The target was a DUF306 domain-containing protein from Terrabacter.

Target sequence: MVDEVLAGTTWVVEQVGGVVTTDPRPQLSFDAEGRVTGSTGVNRVMGRYEAADGMLAVLDAATTRMAGPPEAMEQEQRLLAVLSEPQPLVVDGDHLRLGDAETVALLARPAGT

Starting nanobody, numbered sequentially along the chain: QVQLQESGGGLVQAGGSLRLSCAASGNSSSIDDVGWYRQAPGKEREFVAAIDSDGETDYADSVKGRFTISRDNAKNTVYLQMNSLKPEDTAVYYCASFSDGYWGQGTQVTVSS

This is the structural model for those sequences.
Amino acid sequence: MVDEVLAGTTWVVEQVGGVVTTDPRPQLSFDAEGRVTGSTGVNRVMGRYEAADGMLAVLDAATTRMAGPPEAMEQEQRLLAVLSEPQPLVVDGDHLRLGDAETVALLARPAGT
Amino acid sequence: QVQLQESGGGLVQAGGSLRLSCAASGNSSSIDDVGWYRQAPGKEREFVAAIDSDGETDYADSVKGRFTISRDNAKNTVYLQMNSLKPEDTAVYYCASFSDGYWGQGTQVTVSS
């Protein structure tokens, strides 16, 4: 099921795996047909998403496999780890949060802010 | 809506060659970053090769030197030239468009010893 709150939105990841991101920052876009696309900062990422019952799951994920600087590769690994399992999801006009409120897995802001 | 159509698969003896094509069509069918992936029975999908819109390429170690990815922007088509094929290359090969998040339906490659 496509979550209408995510459809048509694009997010810049500000924190992932407990670490503040650095440029180039990861981005994620969600469409109305259940597709997620984006960038890890180094590689392109795509998959299908399901958002229901306060949970986000990313399925059938794929990435390109280019190499980058060690810090950027660590950031990519943290993002992919978060996306590899279902996560609690909260969305408001200013933030996207994955994970528990106490153990935040990912924080993002709307692109263009 | 973008559609990806793979073609060029088939049965070939070890040491032989095949060229796969991934053609994009649809009203907004600009090909950007494209990857080839493959999945053998009972295994997870694995990365094979990718080419970005600038023509930069990346390859899995297992195919480097044997496979060449290329693009023809006038035809909105990406090719995978597969030389020196081995039985372990046997799989369904899928192309993926990272800007749109679409997968093709796959083309079977079977390499006999």

All structures and binding outcomes described here were computed, not measured.

## Step 1: Gly101

Predicted binding, given serine in place of the nanobody's Gly101, dropped. This CDR3 glycine had only grazed the target's Arg35, Thr37 and Met46, yet with serine no reliable bound position emerged. The loop may have needed glycine's small size or backbone freedom. The starting design remained the template.

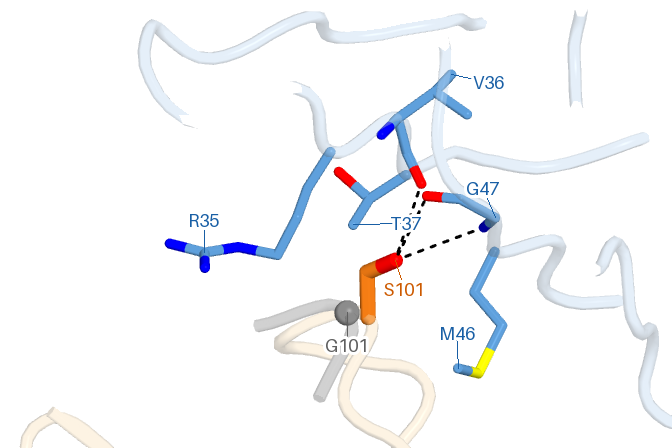
Serine (orange) in place of Gly101 (gray), with target residues in blue, including Arg35, Thr37 and Met46. In every panel, a dashed line is a polar contact in that particular model; the text counts only contacts that most of the models share.

## Step 2: Phe98

With valine in place of Phe98, the design was predicted to be far worse than the template. The CDR3 phenylalanine had rested against the target's Arg44, Val45, Met46, Ala62, Thr63 and Thr64, while its backbone hydrogen-bonded to Arg44. The variant could not be placed with confidence, probably because short, branched valine could not cover the same surface.

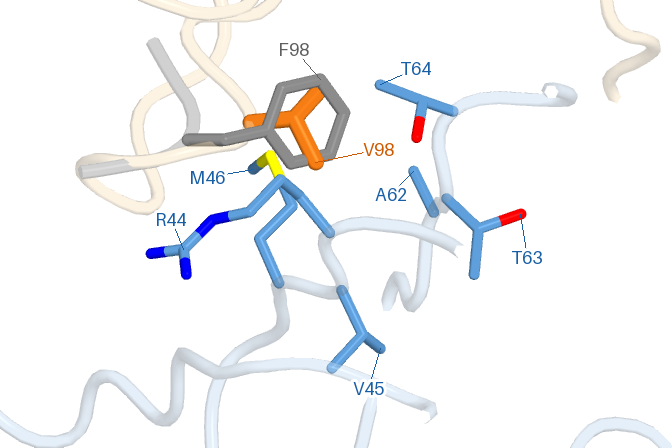
Valine in place of Phe98, beside target residues Arg44 to Met46 and Ala62 to Thr64.

## Step 3: Ser53

As a result of proline in place of Ser53, predicted affinity rose. Neither residue made lasting contact with the target, so the contacts did not explain the gain, though proline may have steadied CDR2. This design became the template.

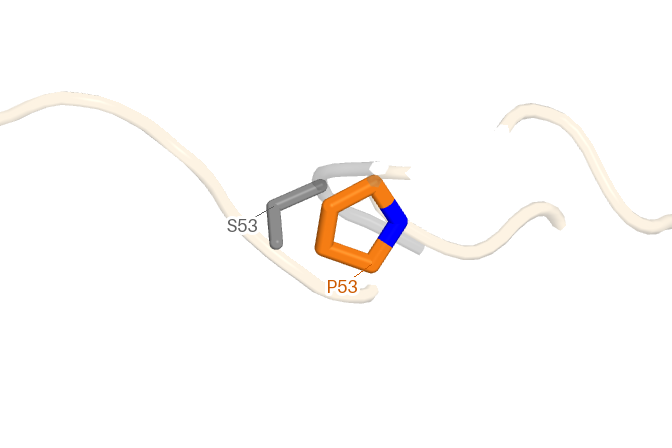
Proline in place of Ser53, with no target residue close enough to draw.

## Step 4: Asp100

The predicted effect of glutamate in place of Asp100 was negative. Both acids only brushed the target's Arg35 and Thr37 from CDR3. The longer side chain gained no salt bridge to the arginine, and the contacts left the loss unexplained.

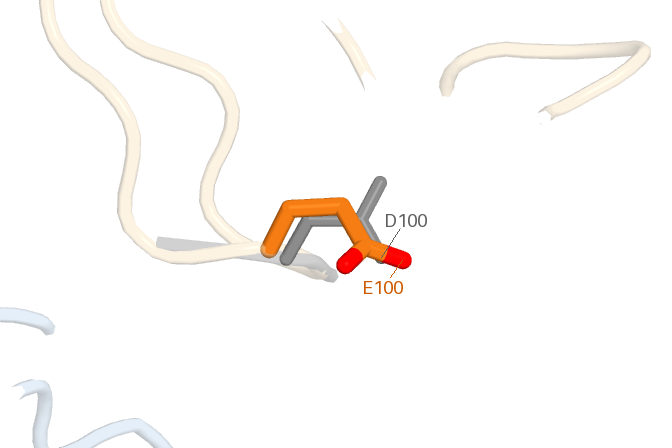
Glutamate in place of Asp100, with no target residue near enough to show.

## Step 5: Gly101

Following the substitution of leucine in place of Gly101, modelled binding was reduced. Leucine pressed against the target's Thr37 and Met46, which glycine had hardly reached. Elsewhere, the nanobody's Asp33 traded its packing against target Arg44 for Thr64, and its Arg45 lost a hydrogen bond to the backbone of target Asp60. As with serine, adding a side chain here seemed to disturb the wider fit.

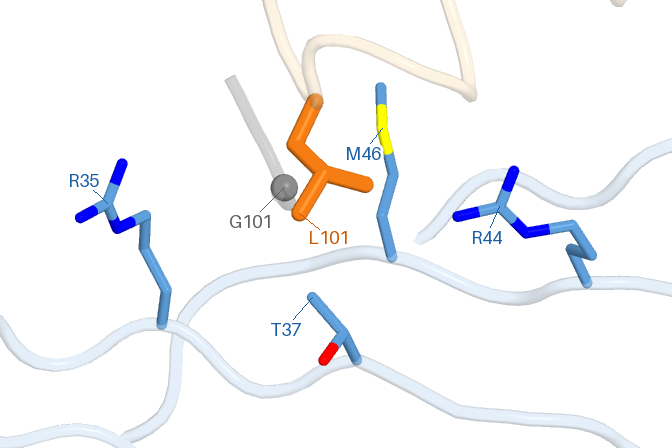
Leucine in place of Gly101, near target Arg35, Thr37, Arg44 and Met46.

## Step 6: Asp58, Ala96, Phe98 and Asp100

Given arginine in place of Asp58, serine in place of Ala96, tyrosine in place of Phe98 and arginine in place of Asp100, predicted binding fell. The nanobody also docked differently. Tyr98 left the phenylalanine's site for the target's Arg65, Ala67 and Met73, and hydrogen-bonded to Glu76.

In CDR2, Arg58 gave up aspartate's contact with target Arg65, instead touching Met66 and bonding to the backbones of Val42 and Ala67. Ser96 lost alanine's contact with target Met46, and Arg100 found no steady partner. The new hydrogen bonds apparently did not make up for the original fit, but no single substitution could be blamed.

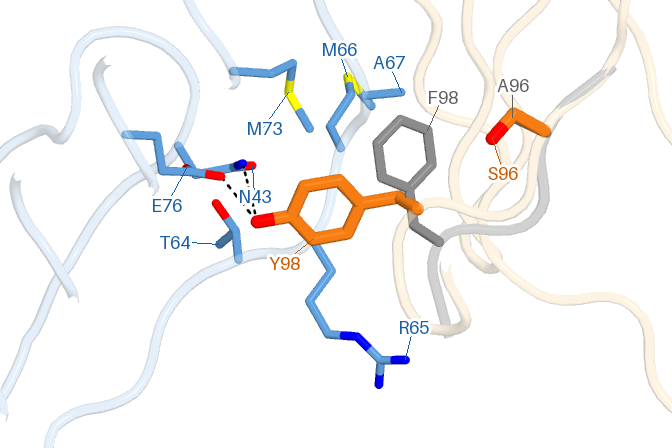
Tyrosine in place of Phe98 and serine in place of Ala96, with the old binder laid onto the new pose near target Arg65, Ala67, Met73 and Glu76.

## Step 7: Ser97, Asp100, Gly101 and Tyr102

With glycine in place of Ser97, tyrosine in place of Asp100, alanine in place of Gly101 and glycine in place of Tyr102, the prediction was far worse than the template's. No dependable complex emerged. The first three residues had made only glancing contacts, but Tyr102 had both lain against and hydrogen-bonded to target Arg35. Losing that ring, filling position 101 or loosening CDR3 could each have contributed.

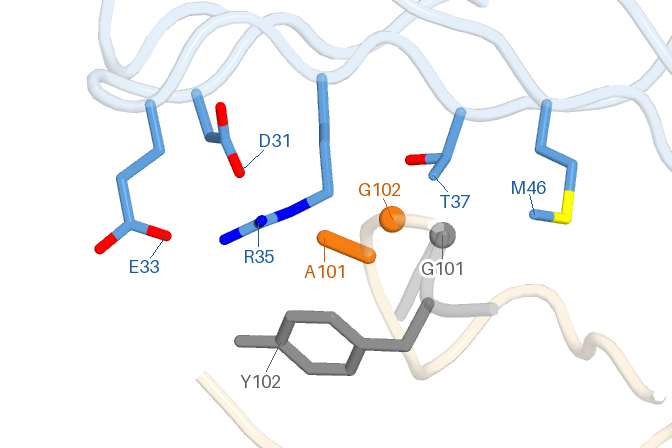
Glycine in place of Tyr102 and alanine in place of Gly101, laid onto the earlier pose near target Arg35, Thr37 and Met46.

## Step 8: Phe98

As a result of tryptophan in place of Phe98, predicted affinity was lost. Tryptophan touched the same target residues and hydrogen-bonded to the backbone of Ala62, but the backbone bond to Arg44 disappeared. The nanobody's Asp33 and Arg45 also changed contacts as in step 5. With valine seemingly too small and tryptophan perhaps too bulky, the site appeared to suit phenylalanine's dimensions.

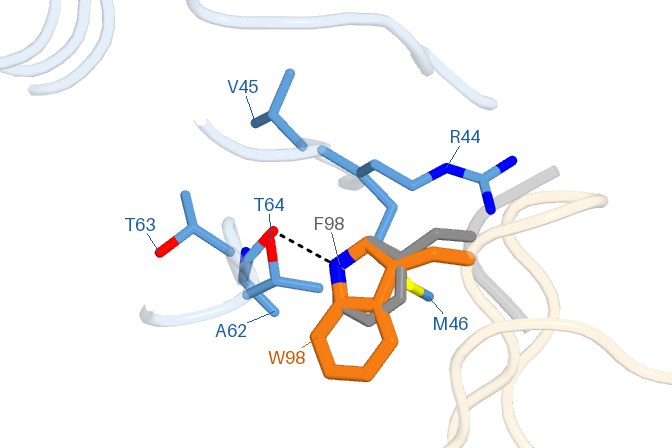
Tryptophan in place of Phe98, among target Arg44 to Met46 and Ala62 to Thr64.

## Step 9: Asp58

The effect of histidine in place of Asp58 on computed binding was negative. Histidine kept the contact with target Arg65 and added Met66, but the nanobody's Arg45 lost its bond to the backbone of target Asp60. The ring may have been an awkward fit against this target loop.

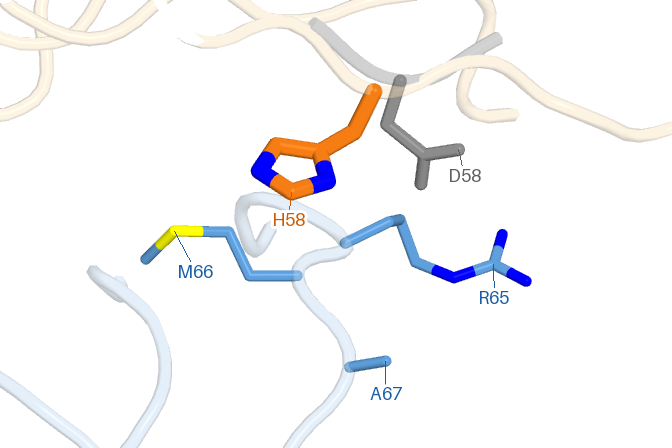
Histidine in place of Asp58, beside target Arg65, Met66 and Ala67.

## Step 10: Asp58

Following the substitution of serine in place of Asp58, predicted binding was enhanced. Where aspartate had leaned on target Arg65, serine hydrogen-bonded to the backbone of Thr64 and touched Met66. The nanobody's framework Phe47 also reached Thr64. A small polar residue plausibly let this loop sit closer.

The gain came even though the nanobody's Asp32 and Asp33 lost their salt bridges to target Arg44. The Arg45 bond was lost too, so its loss alone could not explain the earlier setbacks. Ser58 joined Pro53 in the template.

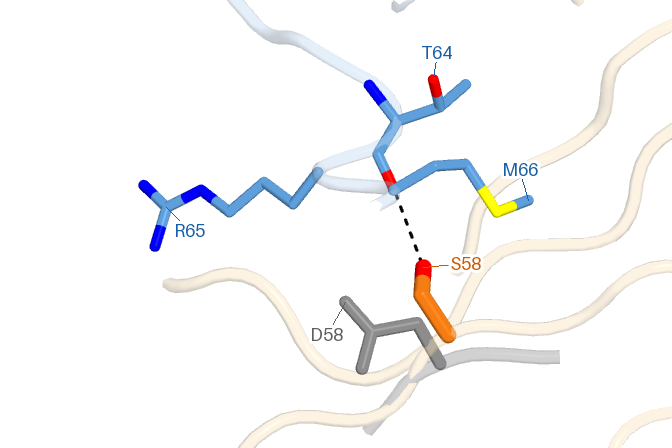
Serine in place of Asp58, beside target Thr64, Arg65 and Met66.

## Step 11: Ser99

Predicted binding, given glutamine in place of Ser99, stayed about level. Both CDR3 residues merely skimmed the target's Thr37 and Arg44, suggesting room for either polar side chain. The nanobody's Asp33 gained contact with target Thr64 to no clear benefit, and the template kept its serine.

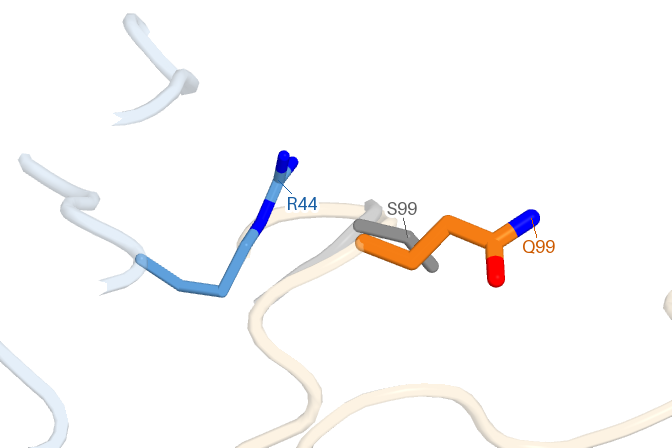
Glutamine in place of Ser99, near target Arg44.

## Step 12: Asp33, Ala50, Ser58 and Tyr102

With asparagine in place of Asp33, valine in place of Ala50, alanine in place of Ser58 and proline in place of Tyr102, the design was predicted to fare far worse than the template. It had no trustworthy docked position. All four original residues had touched the target: Asp33 at Arg44, Ala50 at Thr64, Ser58 at Thr64 and Met66, and Tyr102 at Arg35. Removing a charge, a hydrogen-bonding hydroxyl and an aromatic ring while enlarging position 50 offered several possible causes, none isolated.

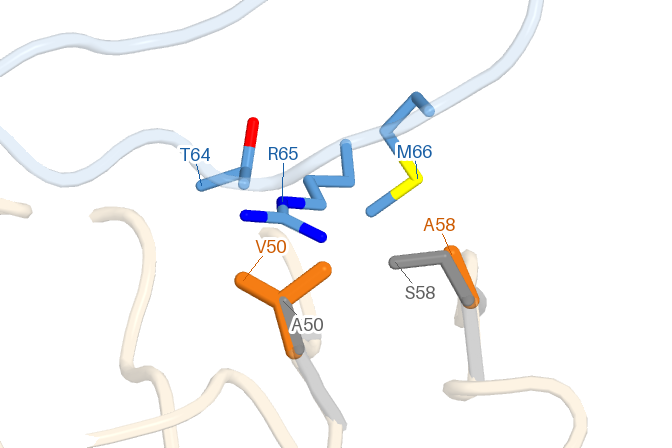
Alanine in place of Ser58 and valine in place of Ala50, laid onto the earlier pose beside target Thr64, Arg65 and Met66.

## Step 13: Asp52, Asp100, Gly101 and Tyr102

As a result of glycine in place of Asp52, threonine in place of Asp100, glutamine in place of Gly101 and phenylalanine in place of Tyr102, predicted affinity declined. Position 52 still just grazed target Met66, and Thr100 lost aspartate's faint contacts. Gln101 settled against the target's Arg35 and Thr37, while Phe102 only brushed Arg35 and Met46, loosening tyrosine's former hold.

The salt bridges to target Arg44 and the bond to Asp60 returned without rescuing the design. The result fitted a preference for glycine at 101, though the other substitutions may have mattered.

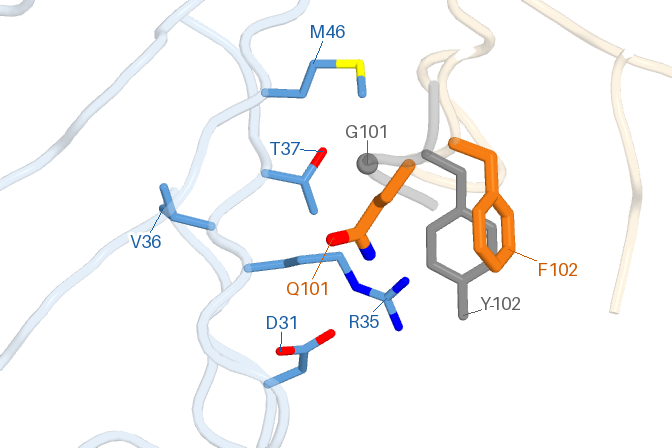
Glutamine in place of Gly101 and phenylalanine in place of Tyr102, near target Arg35, Thr37 and Met46.

## Step 14: Asp33, Ile51, Ser97 and Phe98

The predicted effect of glutamate in place of Asp33, tyrosine in place of Ile51, lysine in place of Ser97 and leucine in place of Phe98 was strongly negative. No convincing bound arrangement remained. Asp33 had rested on target Arg44, while Ile51 and Ser97 had scarcely reached Met66 and Met46, respectively. After step 2, losing the broadly packed Phe98 ring was a likely contributor, but leucine was never tested alone.

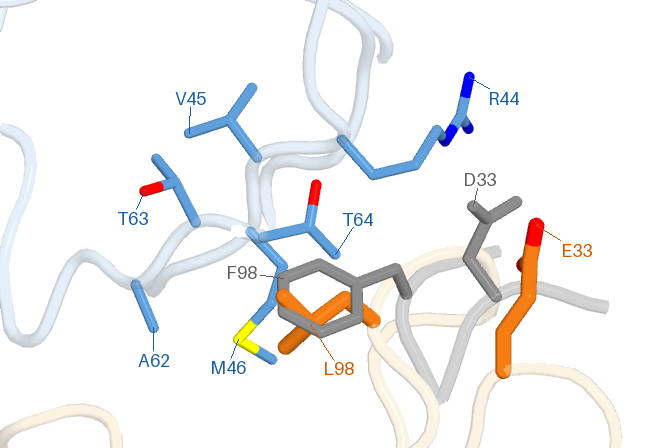
Leucine in place of Phe98 and glutamate in place of Asp33, near target Arg44 to Met46 and Ala62 to Thr64.

## Step 15: Ile31, Asp52, Asp54 and Ser99

Following the substitution of leucine in place of Ile31, asparagine in place of Asp52, glycine in place of Asp54 and glutamine in place of Ser99, modelled binding was enhanced. Positions 31 and 54 had no steady target contact before or after. Asn52 still brushed target Met66, Gln99 still skimmed Thr37 and Arg44, and the nanobody's Asp33 gained contact with Thr64.

Glutamine alone had produced that same contact without a clear gain, so the contacts did not explain the improvement. Removing two negative charges from CDR2 might have helped against an acidic target. All four substitutions entered the template.

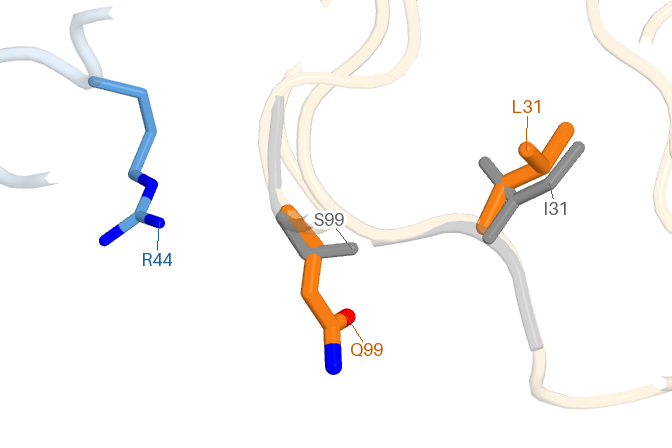
Glutamine in place of Ser99 and leucine in place of Ile31, with target Arg44.

## Step 16: Asp32

Given asparagine in place of Asp32, predicted binding stayed about the same. In this template the CDR1 aspartate had no lasting target contact, and asparagine made none, so the charge seemed dispensable. The template was unchanged.

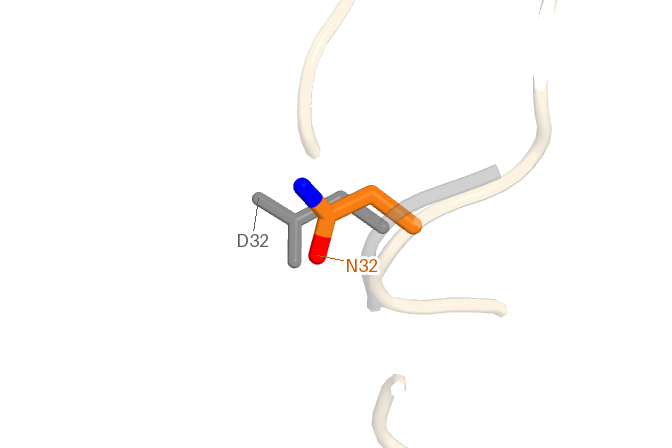
Asparagine in place of Asp32, with no target residue close enough to draw.

## What this target wants

The best design came from step 15 and carried Leu31, Asn52, Pro53, Gly54, Ser58 and Gln99. It was predicted to bind far better than the starting nanobody, with moderate confidence in its interface.

Final sequence: QVQLQESGGGLVQAGGSLRLSCAASGNSSSLDDVGWYRQAPGKEREFVAAINPGGETSYADSVKGRFTISRDNAKNTVYLQMNSLKPEDTAVYYCASFQDGYWGQGTQVTVSS

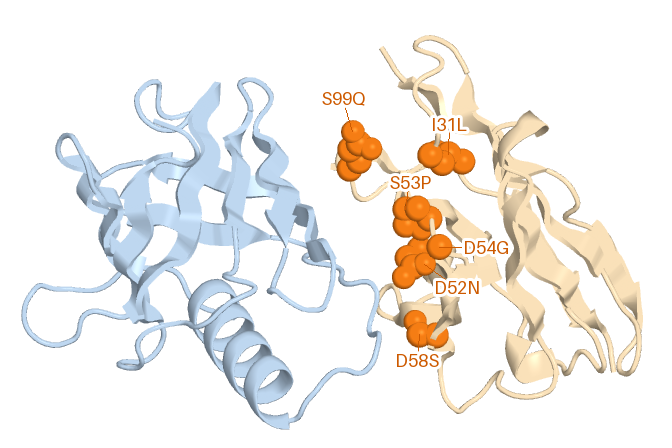
The final complex, with the target in pale blue, the nanobody in pale orange and side chains that differ from the start as orange spheres.

The predictions favored phenylalanine at nanobody position 98, spanning the target's Arg44 to Met46 strand and Ala62 to Thr64 loop. They also favored a small hydrogen-bonding residue at 58, where serine reached the target's Thr64 backbone, and glycine at 101. Tyr102 against target Arg35 and Asp33 against Arg44 and Thr64 looked worth keeping, although neither was changed alone.

The nanobody's Tyr37, Phe47 and Trp103 in the framework, along with small Ala50 and Ala96, supplied further packing around target Met46 and Ala62 to Arg65, with Tyr37 bonding to the Thr63 backbone. Of these, only the alanines were varied, and only in combinations. Away from the main contacts, proline was favored at 53.

The predictions argued against resizing Phe98, adding a side chain at 101, putting histidine at 58 or lengthening Asp100 to glutamate. Extra contacts and salt bridges were no guarantee of better predicted binding, which seemed to depend more on preserving the close fit around Phe98 and the target's Thr64 loop.